A lone tryptophan sits in a loop of this binding site, on a surface rich in arginines. The target is a DEAD/DEAH box helicase from Vibrio, possibly just one domain of it, and the binder is an 87-residue minibinder.

Target sequence: MKFIQSLQKKEVLFEPPLQLAAQDPRPHIADVYRWLIEHEKRNQLIISDIEAEVKQERVPIVLTERREHAKLLSEMLTQRAIQNEVLVGAMKKKDRDEVNEKLATTQVLVATGRFIGEGFDLPRLDTLVLALPVSWKGALVQYVGRIQREYDGKTEIRVIDYVDMKIPMLARMYTKRNRGYKALGFDEGVFDLQEKLFTE

Starting binder: MSEEEKKKKLKKEFEKIYNKTFLLHEKISEKYGDKFDPYTYIPGYDGGTEEDIKALIKFLKKIIEKNEVKDYDEELENLVKKLEKLL

Structure prediction before any mutation:
């Protein structure tokens, strides 16, 4: 099956603490991720973009690598009256069953990457929001596969990628992901105006 | 030690090993370039649980089993041993 495949690259220019911008000694990835998931303006940008997708009647899956980030984004979506469900690893059966009952109607799914690898299937998902960057083409292929399921009326799949250019480690990770997007046939077709807003 | 203190300590130890794994993987990628399987990727984690530890062990063993990076096998095996001690 063929979908129209679009990539929205969101260049993020928030100024990091000096130690996270350093190349020697290089920061720990856990510290970099902690700064990202705690960054209020970055999270607001992500939530605003998700809201815009929902207004277009799209059905996003929002991926992060940390449970606390998934819960925070879910709370922010709920504050905006956006129906959302959270799927993370190691859920109790009762909690998983409650989420499963709501999947058919939820507006947004927030998940950790580990959960995605466990055979999850929701064909109406059409948008992937990478709330926390991943480094490798293989992870990207797995995540994109989750929005490539056939579903009536589904003609476009979309990826939204937040590229944190002020942190050298994350810029290098994006270079690897960009090779993955090209291999998957995504065009870099939407240039996002946020670059202009954050260059000051 | 309380259950919450044990979880925090485990998460800290896991994150140290995770960072070493991330750096080693990057070093291997730089040295081997296209010879290194581009689909061999570091799994994410959800707070350093037993499942996270097992996933990272599986990732490291997959690299060792491919035998594409023989001069790093000792470092990879040492990381596996450190992770196994957390289980």
């Amino acid at each position: 099956m063929k979908f129209i495949q679009s990539l929205q690259k969101k260049e993020v220019l928030f100024e990091p603490p000096l130690q996270l911008a350093a190349q020697d000694p290089r920061p720990h990835i856990a510290d970099v991720y902690r700064w990202l998931i705690e960054h209020e303006k970055r999270n607001q940008l992500i939530i605003s973009d998700i809201e815009a997708e929902v207004k277009q009647e799209r059905v996003p899956i929002v991926l992060t690598e940390r449970r606390e980030h998934a819960k925070l984004l879910s709370e922010m979506l709920t504050q905006r009256a956006i129906q959302n469900e959270v799927l993370v690893g190691a859920m109790k059966k009762k909690d998983r069953d409650e989420v499963n009952e709501k999947l058919a109607t939820t507006q947004v799914l927030v998940a950790t990457g580990r959960f995605i690898g466990e055979g999850f299937d929701l064909p109406r998902l059409d948008t992937l929001v990478l709330a926390l960057p991943v480094s490798w083409k293989g992870a990207l292929v797995q995540y994109v596969g989750r929005i490539q399921r056939e579903y009536d009326g589904k003609t476009e799949i979309r990826v939204i990628d937040y590229v944190d250019m002020k942190i050298p480690m994350l810029a290098r990770m994006y270079t690897k992901r960009n090779r993955g997007y090209k291999a998957l046939g995504f065009d870099e077709g939407v240039f996002d105006l946020q670059e202009k807003l954050f260059t000051e | 030690m309380s259950e919450e203190e044990k979880k925090k300590k485990l998460k800290k130890e896991f994150e140290k090993i995770y960072n070493k794994t991330f750096l080693l993987h990057e070093k291997i990628s730089e040295k081997y370039g296209d010879k290194f399987d581009p689909y061999t990727y570091i799994p994410g984690y959800d707070g350093g649980t037993e499942e996270d530890i097992k996933a990272l062990i599986k990732f490291l063993k997959k690299i060792i089993e491919k035998n594409e990076v023989k001069d790093y096998d000792e470092e990879l095996e040492n990381l596996v041993k450190k992770l196994e001690k957390l289980l």

All structures and outcomes here are computer predictions, not measurements. Each mutant is built on the current lead, the best design up to that point, and compared with it.

## Mutant 1: F22L

Q: What happens with F22L, in the binder's first helix?

A: Predicted binding is far weaker, so the starting design stays. Binder F22 nestles against target I29, M169 and M173, whereas the leucine mutant cannot be placed reliably. This hydrophobic patch may need the broad face of an aromatic ring.

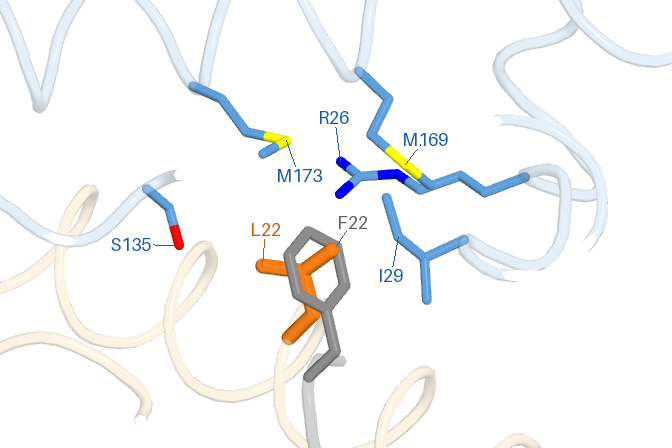
F22L near target R26, I29, S135, M169 and M173, with the old side chain gray, the new one orange and target residues blue. These views use one predicted model apiece and draw its polar contacts as dashes; the text counts only contacts that most of the models share.

## Mutant 2: L23I and D46F

Q: How does the binder fare with L23I in helix 1 and D46F in a loop?

A: The prediction is about level, and neither mutation is kept. Binder I23 touches target R26, as leucine does. Binder F46 gives up the aspartate's hydrogen bond to the target's G89 backbone but lies against R67, T112 and R114, while binder Y45 loses its hydrogen bond to target R66. Added packing may offset the lost polar contacts.

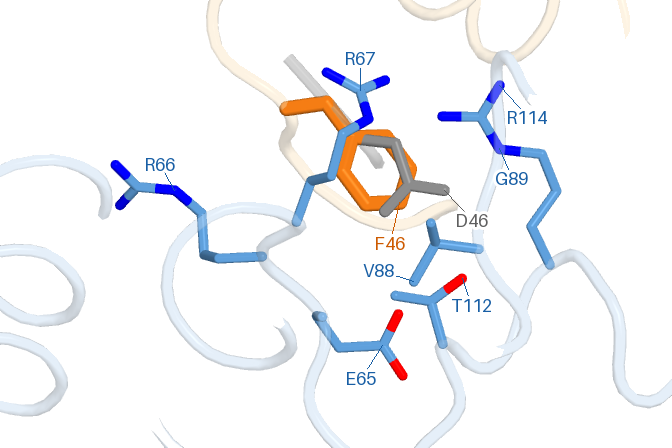
D46F among target E65, R66, R67, V88, G89, T112 and R114.

## Mutant 3: F22Y and F36Y

Q: What comes of adding hydroxyls through F22Y in helix 1 and F36Y in a loop?

A: The pair is predicted to improve binding, and this mutant becomes the current lead. Binder Y22 retains the contacts with target I29, M169 and M173 and also reaches W136. Binder position 36 has no lasting contact before or after. That hints at position 22, but neither mutation is tested alone.

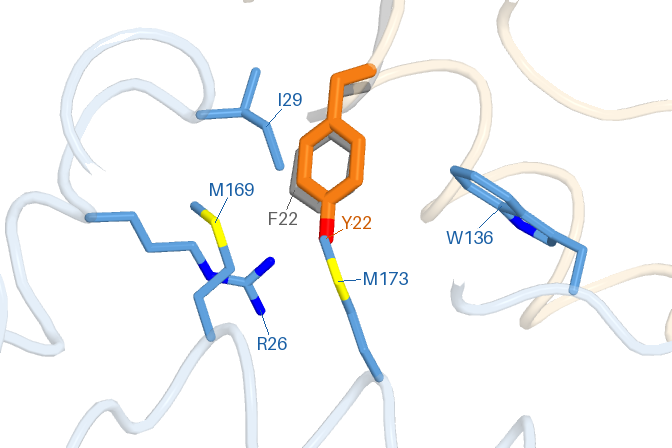
F22Y beside target R26, I29, W136, M169 and M173.

## Mutant 4: N19V and P38L

Q: What about N19V in helix 1 with P38L in a loop?

A: This mutant comes out far behind in the prediction and is dropped. Binder N19 rests against target H28 and hydrogen-bonds to the I29 backbone, which a valine side chain cannot do. Binder P38 only grazes target G138, though proline may stiffen the loop. The mutant has no dependable bound structure, and either change could be responsible.

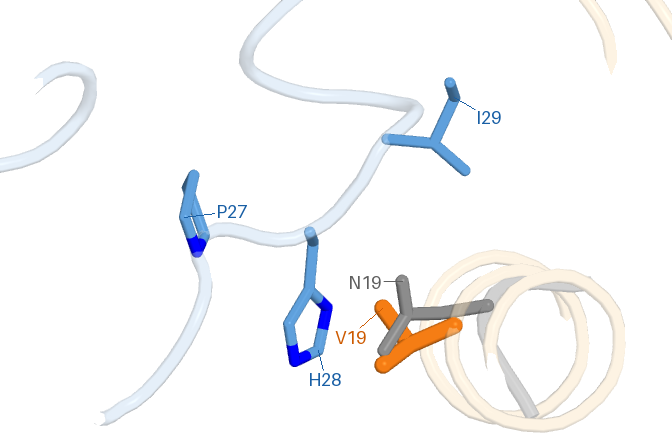
N19V laid onto the earlier design's pose, with target P27, H28 and I29.

## Mutant 5: E26Q

Q: How does swapping an acid for an amide in helix 1, E26Q, turn out?

A: The modelled interaction gets much weaker, and the current lead stands. Binder E26 forms salt bridges with target R26 and R172; with glutamine, no convincing arrangement emerges. Since the two side chains are similar in size, the missing charge is the likely cause.

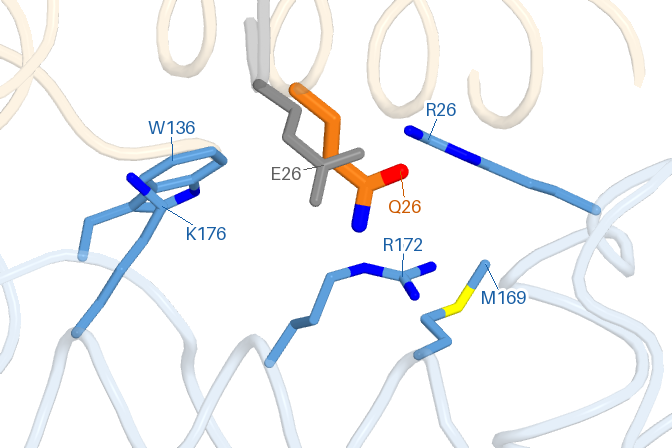
E26Q with target R26, W136, M169, R172 and K176.

## Mutant 6: E15Q and L23N

Q: What do E15Q and L23N, both in helix 1, do together?

A: They are predicted to impair binding and are discarded. Binder Q15 still touches target A30 but lacks the glutamate's salt bridge to R34. Binder N23 hydrogen-bonds to target R26, which leucine only brushes. Elsewhere, binder D37, Y41 and Y45 lose interactions with target W136, A139 and R66, respectively. The new bond apparently cannot cover these losses.

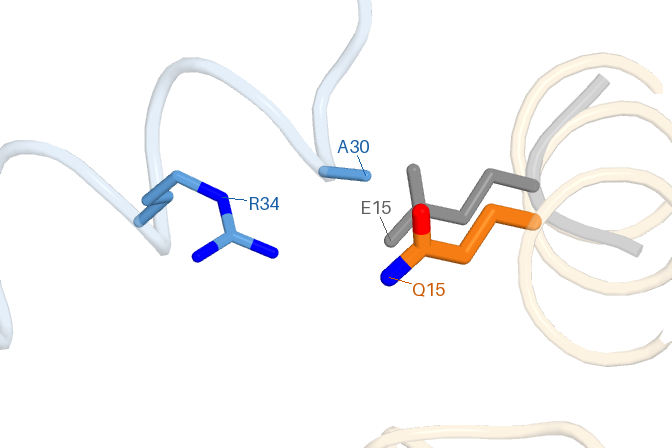
E15Q next to target A30 and R34.

## Mutant 7: D73N

Q: What is the effect of D73N, in helix 3?

A: Predicted binding is essentially unchanged, and the mutation is not adopted. Neither side chain engages the target steadily, so this charge probably matters little. Binder D37 loses its contact with target W136 at no evident cost.

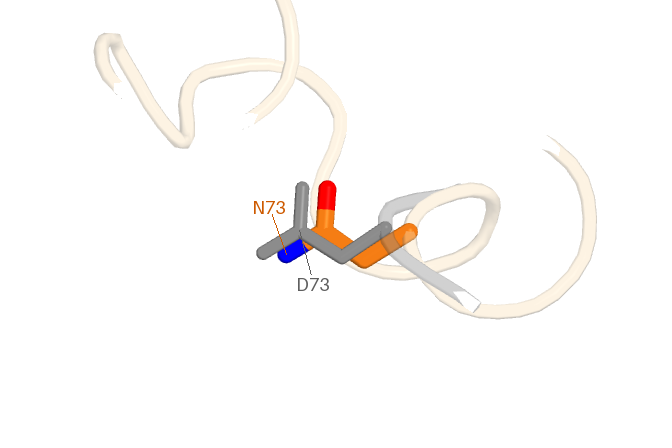
D73N, with no target residue close enough to draw.

## Mutant 8: E15M and D52W

Q: Where do E15M in helix 1 and D52W in helix 2 leave the binder?

A: It comes out far behind in the prediction, so both acids stay. Binder E15 pairs with target R34, and binder D52 with target R114. Hydrophobic replacements cannot form these salt bridges, which may be why the mutant's placement is uncertain. The share of each mutation is unknown.

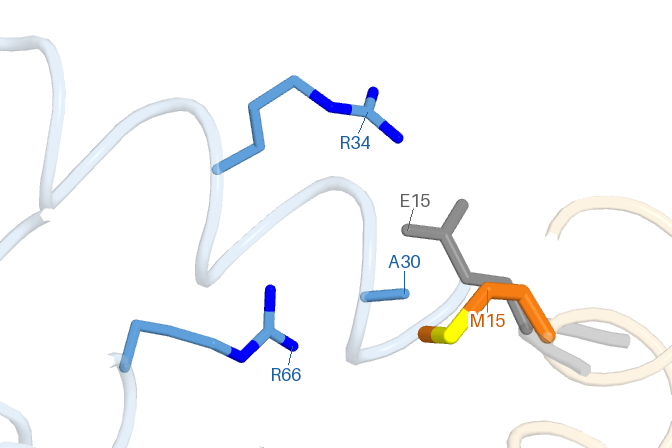
E15M with target A30, R34 and R66.

## Mutant 9: T49F

Q: What follows from putting a ring into helix 2 with T49F?

A: Predicted binding is stronger, and T49F joins the current lead. The contacts do not explain why. Binder T49 skims target R67, while F49 finds no steady partner. Binder Y22 and D37 even lose contact with target M173 and W136, respectively.

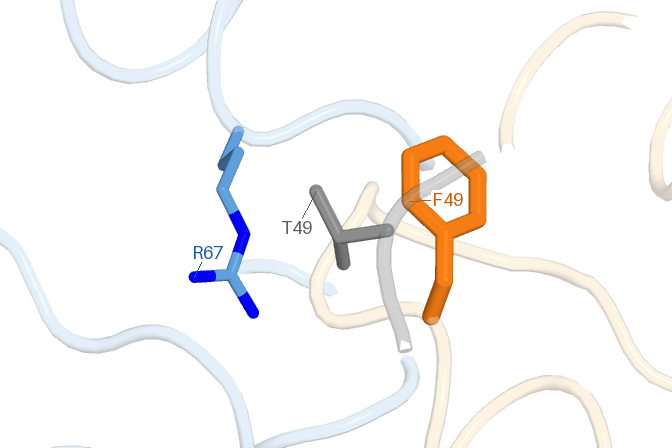
T49F near target R67.

## Mutant 10: E26Q

Q: With F49 in the binder, how does E26Q behave in helix 1?

A: It is predicted to impair binding and is set aside. The salt bridge from binder E26 to target R26 dwindles to a faint touch. Binder N19 also loses its hydrogen bonds to target H28 and the I29 backbone, suggesting that the charge pair helps seat this stretch of helix.

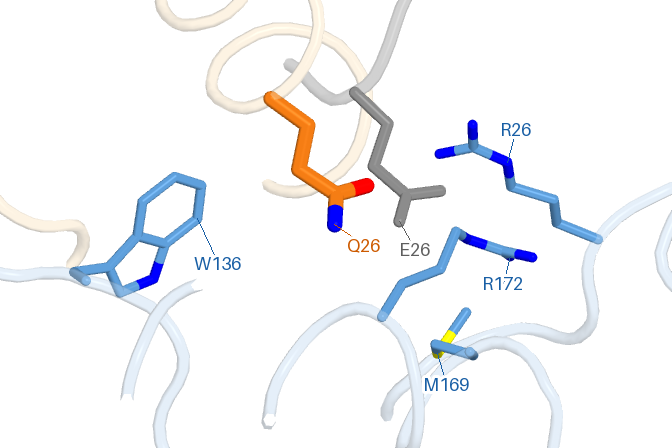
E26Q beside target R26, W136, M169 and R172.

## Mutant 11: E15V and D46G

Q: What results from E15V in helix 1 plus D46G in a loop?

A: The modelled interaction gets far weaker, and neither is carried forward. Binder V15 forfeits the salt bridge to target R34. Binder D46 has a salt bridge to target R67 and hydrogen bonds with R67, G89 and T112, whereas glycine hardly reaches R67.

The binder shifts: its H25 and Y41 gain hydrogen bonds to target W136 and G113, but its N19 and Y45 lose hydrogen bonds. Both mutations plausibly contribute.

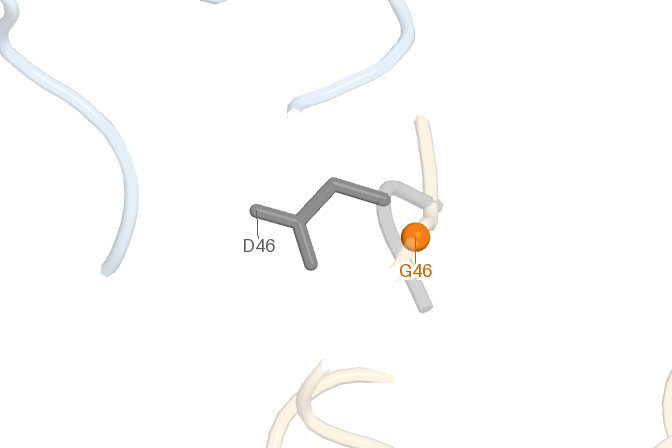
D46G, with the old binder laid onto the new pose and no target residue near enough to draw.

## Mutant 12: H25I

Q: How does the design respond to H25I, in helix 1?

A: It comes out ahead in the prediction and becomes the current lead. Neither histidine nor isoleucine holds a contact with the target, so the benefit seems indirect. The binder repositions, its K11 and D34 gaining salt bridges to target E68 and K176, respectively, and its E26 settling against target R26.

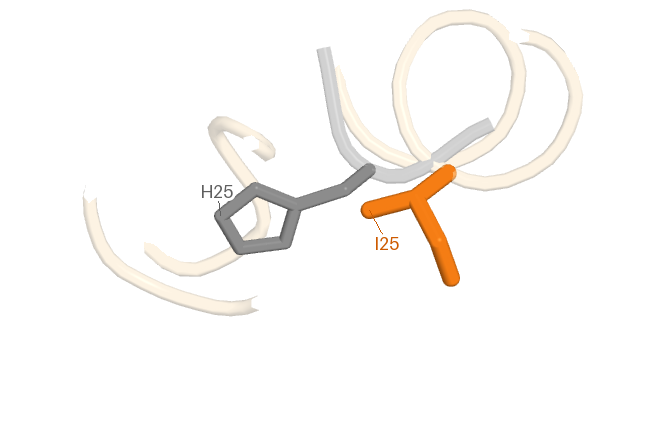
H25I, with no target residue within drawing distance.

## Mutant 13: E26Q

Q: What does E26Q do now that its neighbour in helix 1 is I25?

A: Predicted binding is weaker, so glutamate remains. Binder Q26 hydrogen-bonds to target R26 in place of the salt bridge, and binder D37 and T40 come away from target K176. Across three backgrounds, a neutral amide appears unable to substitute for the charge.

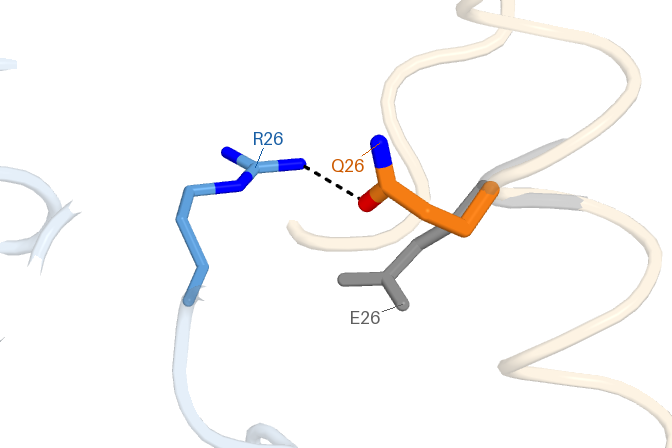
E26Q and target R26, with the old binder laid onto the new pose.

## Mutant 14: D46E

Q: What if a loop acid is lengthened by D46E?

A: The modelled interaction gets weaker, and aspartate is retained. Binder E46 preserves the salt bridge to target R67 and the hydrogen bonds to G89 and T112, but the binder moves. Despite some new packing, its K11 loses the salt bridge to target E68, its N19 loses a hydrogen bond to target A30, and its E15 nears the like-charged target D31. The extra length seems to be accommodated at the expense of helix 1.

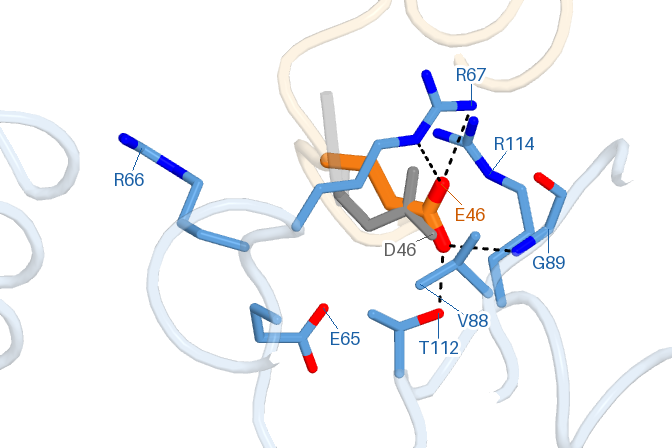
D46E among target E65, R66, R67, V88, G89, T112 and R114.

## Mutant 15: Y41W

Q: How does a larger ring in the loop, Y41W, compare?

A: It comes out behind in the prediction and is not kept. Binder W41 leans on target K137, which tyrosine scarcely meets, and binder T40 joins it. However, binder Y39 loses its packing against target W136 and its hydrogen bonds to R177 and the V134 backbone. The local gain probably unseats a more valuable neighbour.

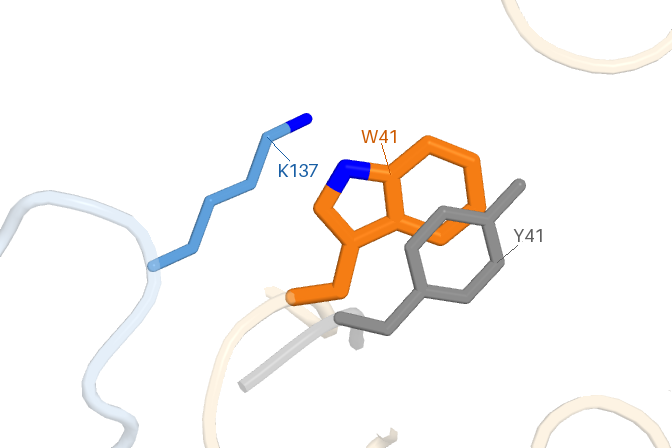
Y41W beside target K137.

## Mutant 16: Y22W

Q: What does Y22W do in helix 1?

A: It is predicted to impair binding, leaving the current lead in place. Either ring contacts target I29. Binder Y39 gains contacts with target M169 and R172 but loses its hydrogen bond to V134, while binder N19 and D37 lose interactions with target A30 and K176, respectively. Tryptophan may be too bulky to leave the surrounding interface undisturbed.

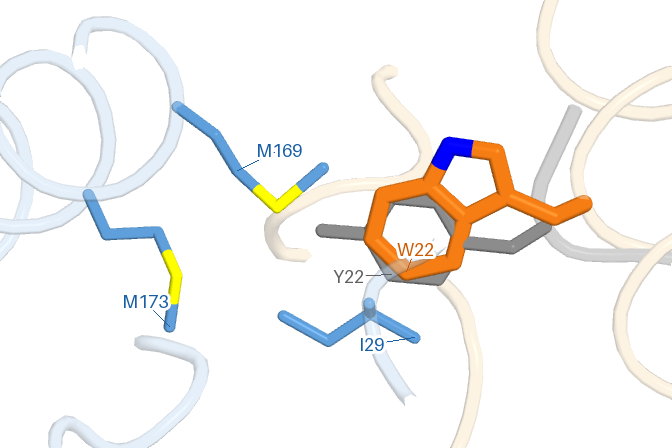
Y22W with target I29, M169 and M173.

## The resulting design

The best design is mutant 12, carrying F22Y, H25I, F36Y and T49F. Its predicted binding is far stronger than that of the start, and its interface is modelled with confidence.

Final binder: MSEEEKKKKLKKEFEKIYNKTYLLIEKISEKYGDKYDPYTYIPGYDGGFEEDIKALIKFLKKIIEKNEVKDYDEELENLVKKLEKLL

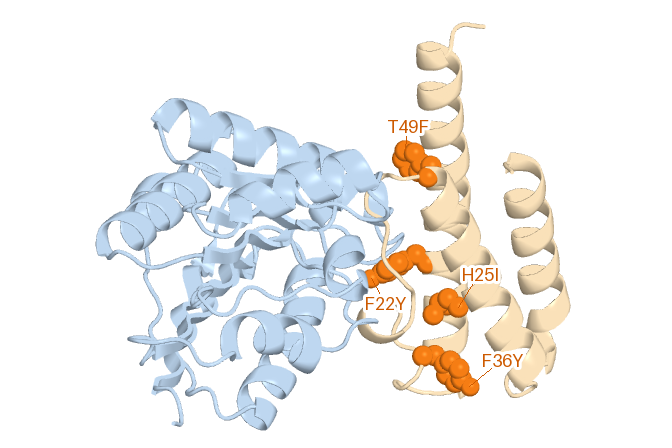
The whole final complex, with the target pale blue, the binder pale orange and side chains that differ from the start as orange spheres.

## What this target wants

The predictions favor acids facing the target's basic residues. Binder E26, opposite target R26, is the best-supported case. Binder E15 and D52 pair with target R34 and R114, though both are changed only alongside other mutations. Binder D34 and D37 add untested salt bridges to target K176 and R172. At binder position 46, aspartate fits target R67, G89 and T112 better than glutamate does, although phenylalanine is tolerated in an early double mutant.

Against target I29, the predictions favor a single aromatic ring at binder position 22, with binder N19 hydrogen-bonding nearby. The binder's loop supplies Y39 against target W136 and R177, and Y45 against target R66. Hydrophobic I25 and F49 in the binder are favored too, despite lacking steady target contacts.

The changes to avoid, on these predictions, are neutralizing binder E26, shrinking position 22 to leucine, lengthening D46 and placing tryptophan at 22 or 41. Double mutants also caution against replacing binder E15, N19, P38 or D52, or cutting D46 back to glycine.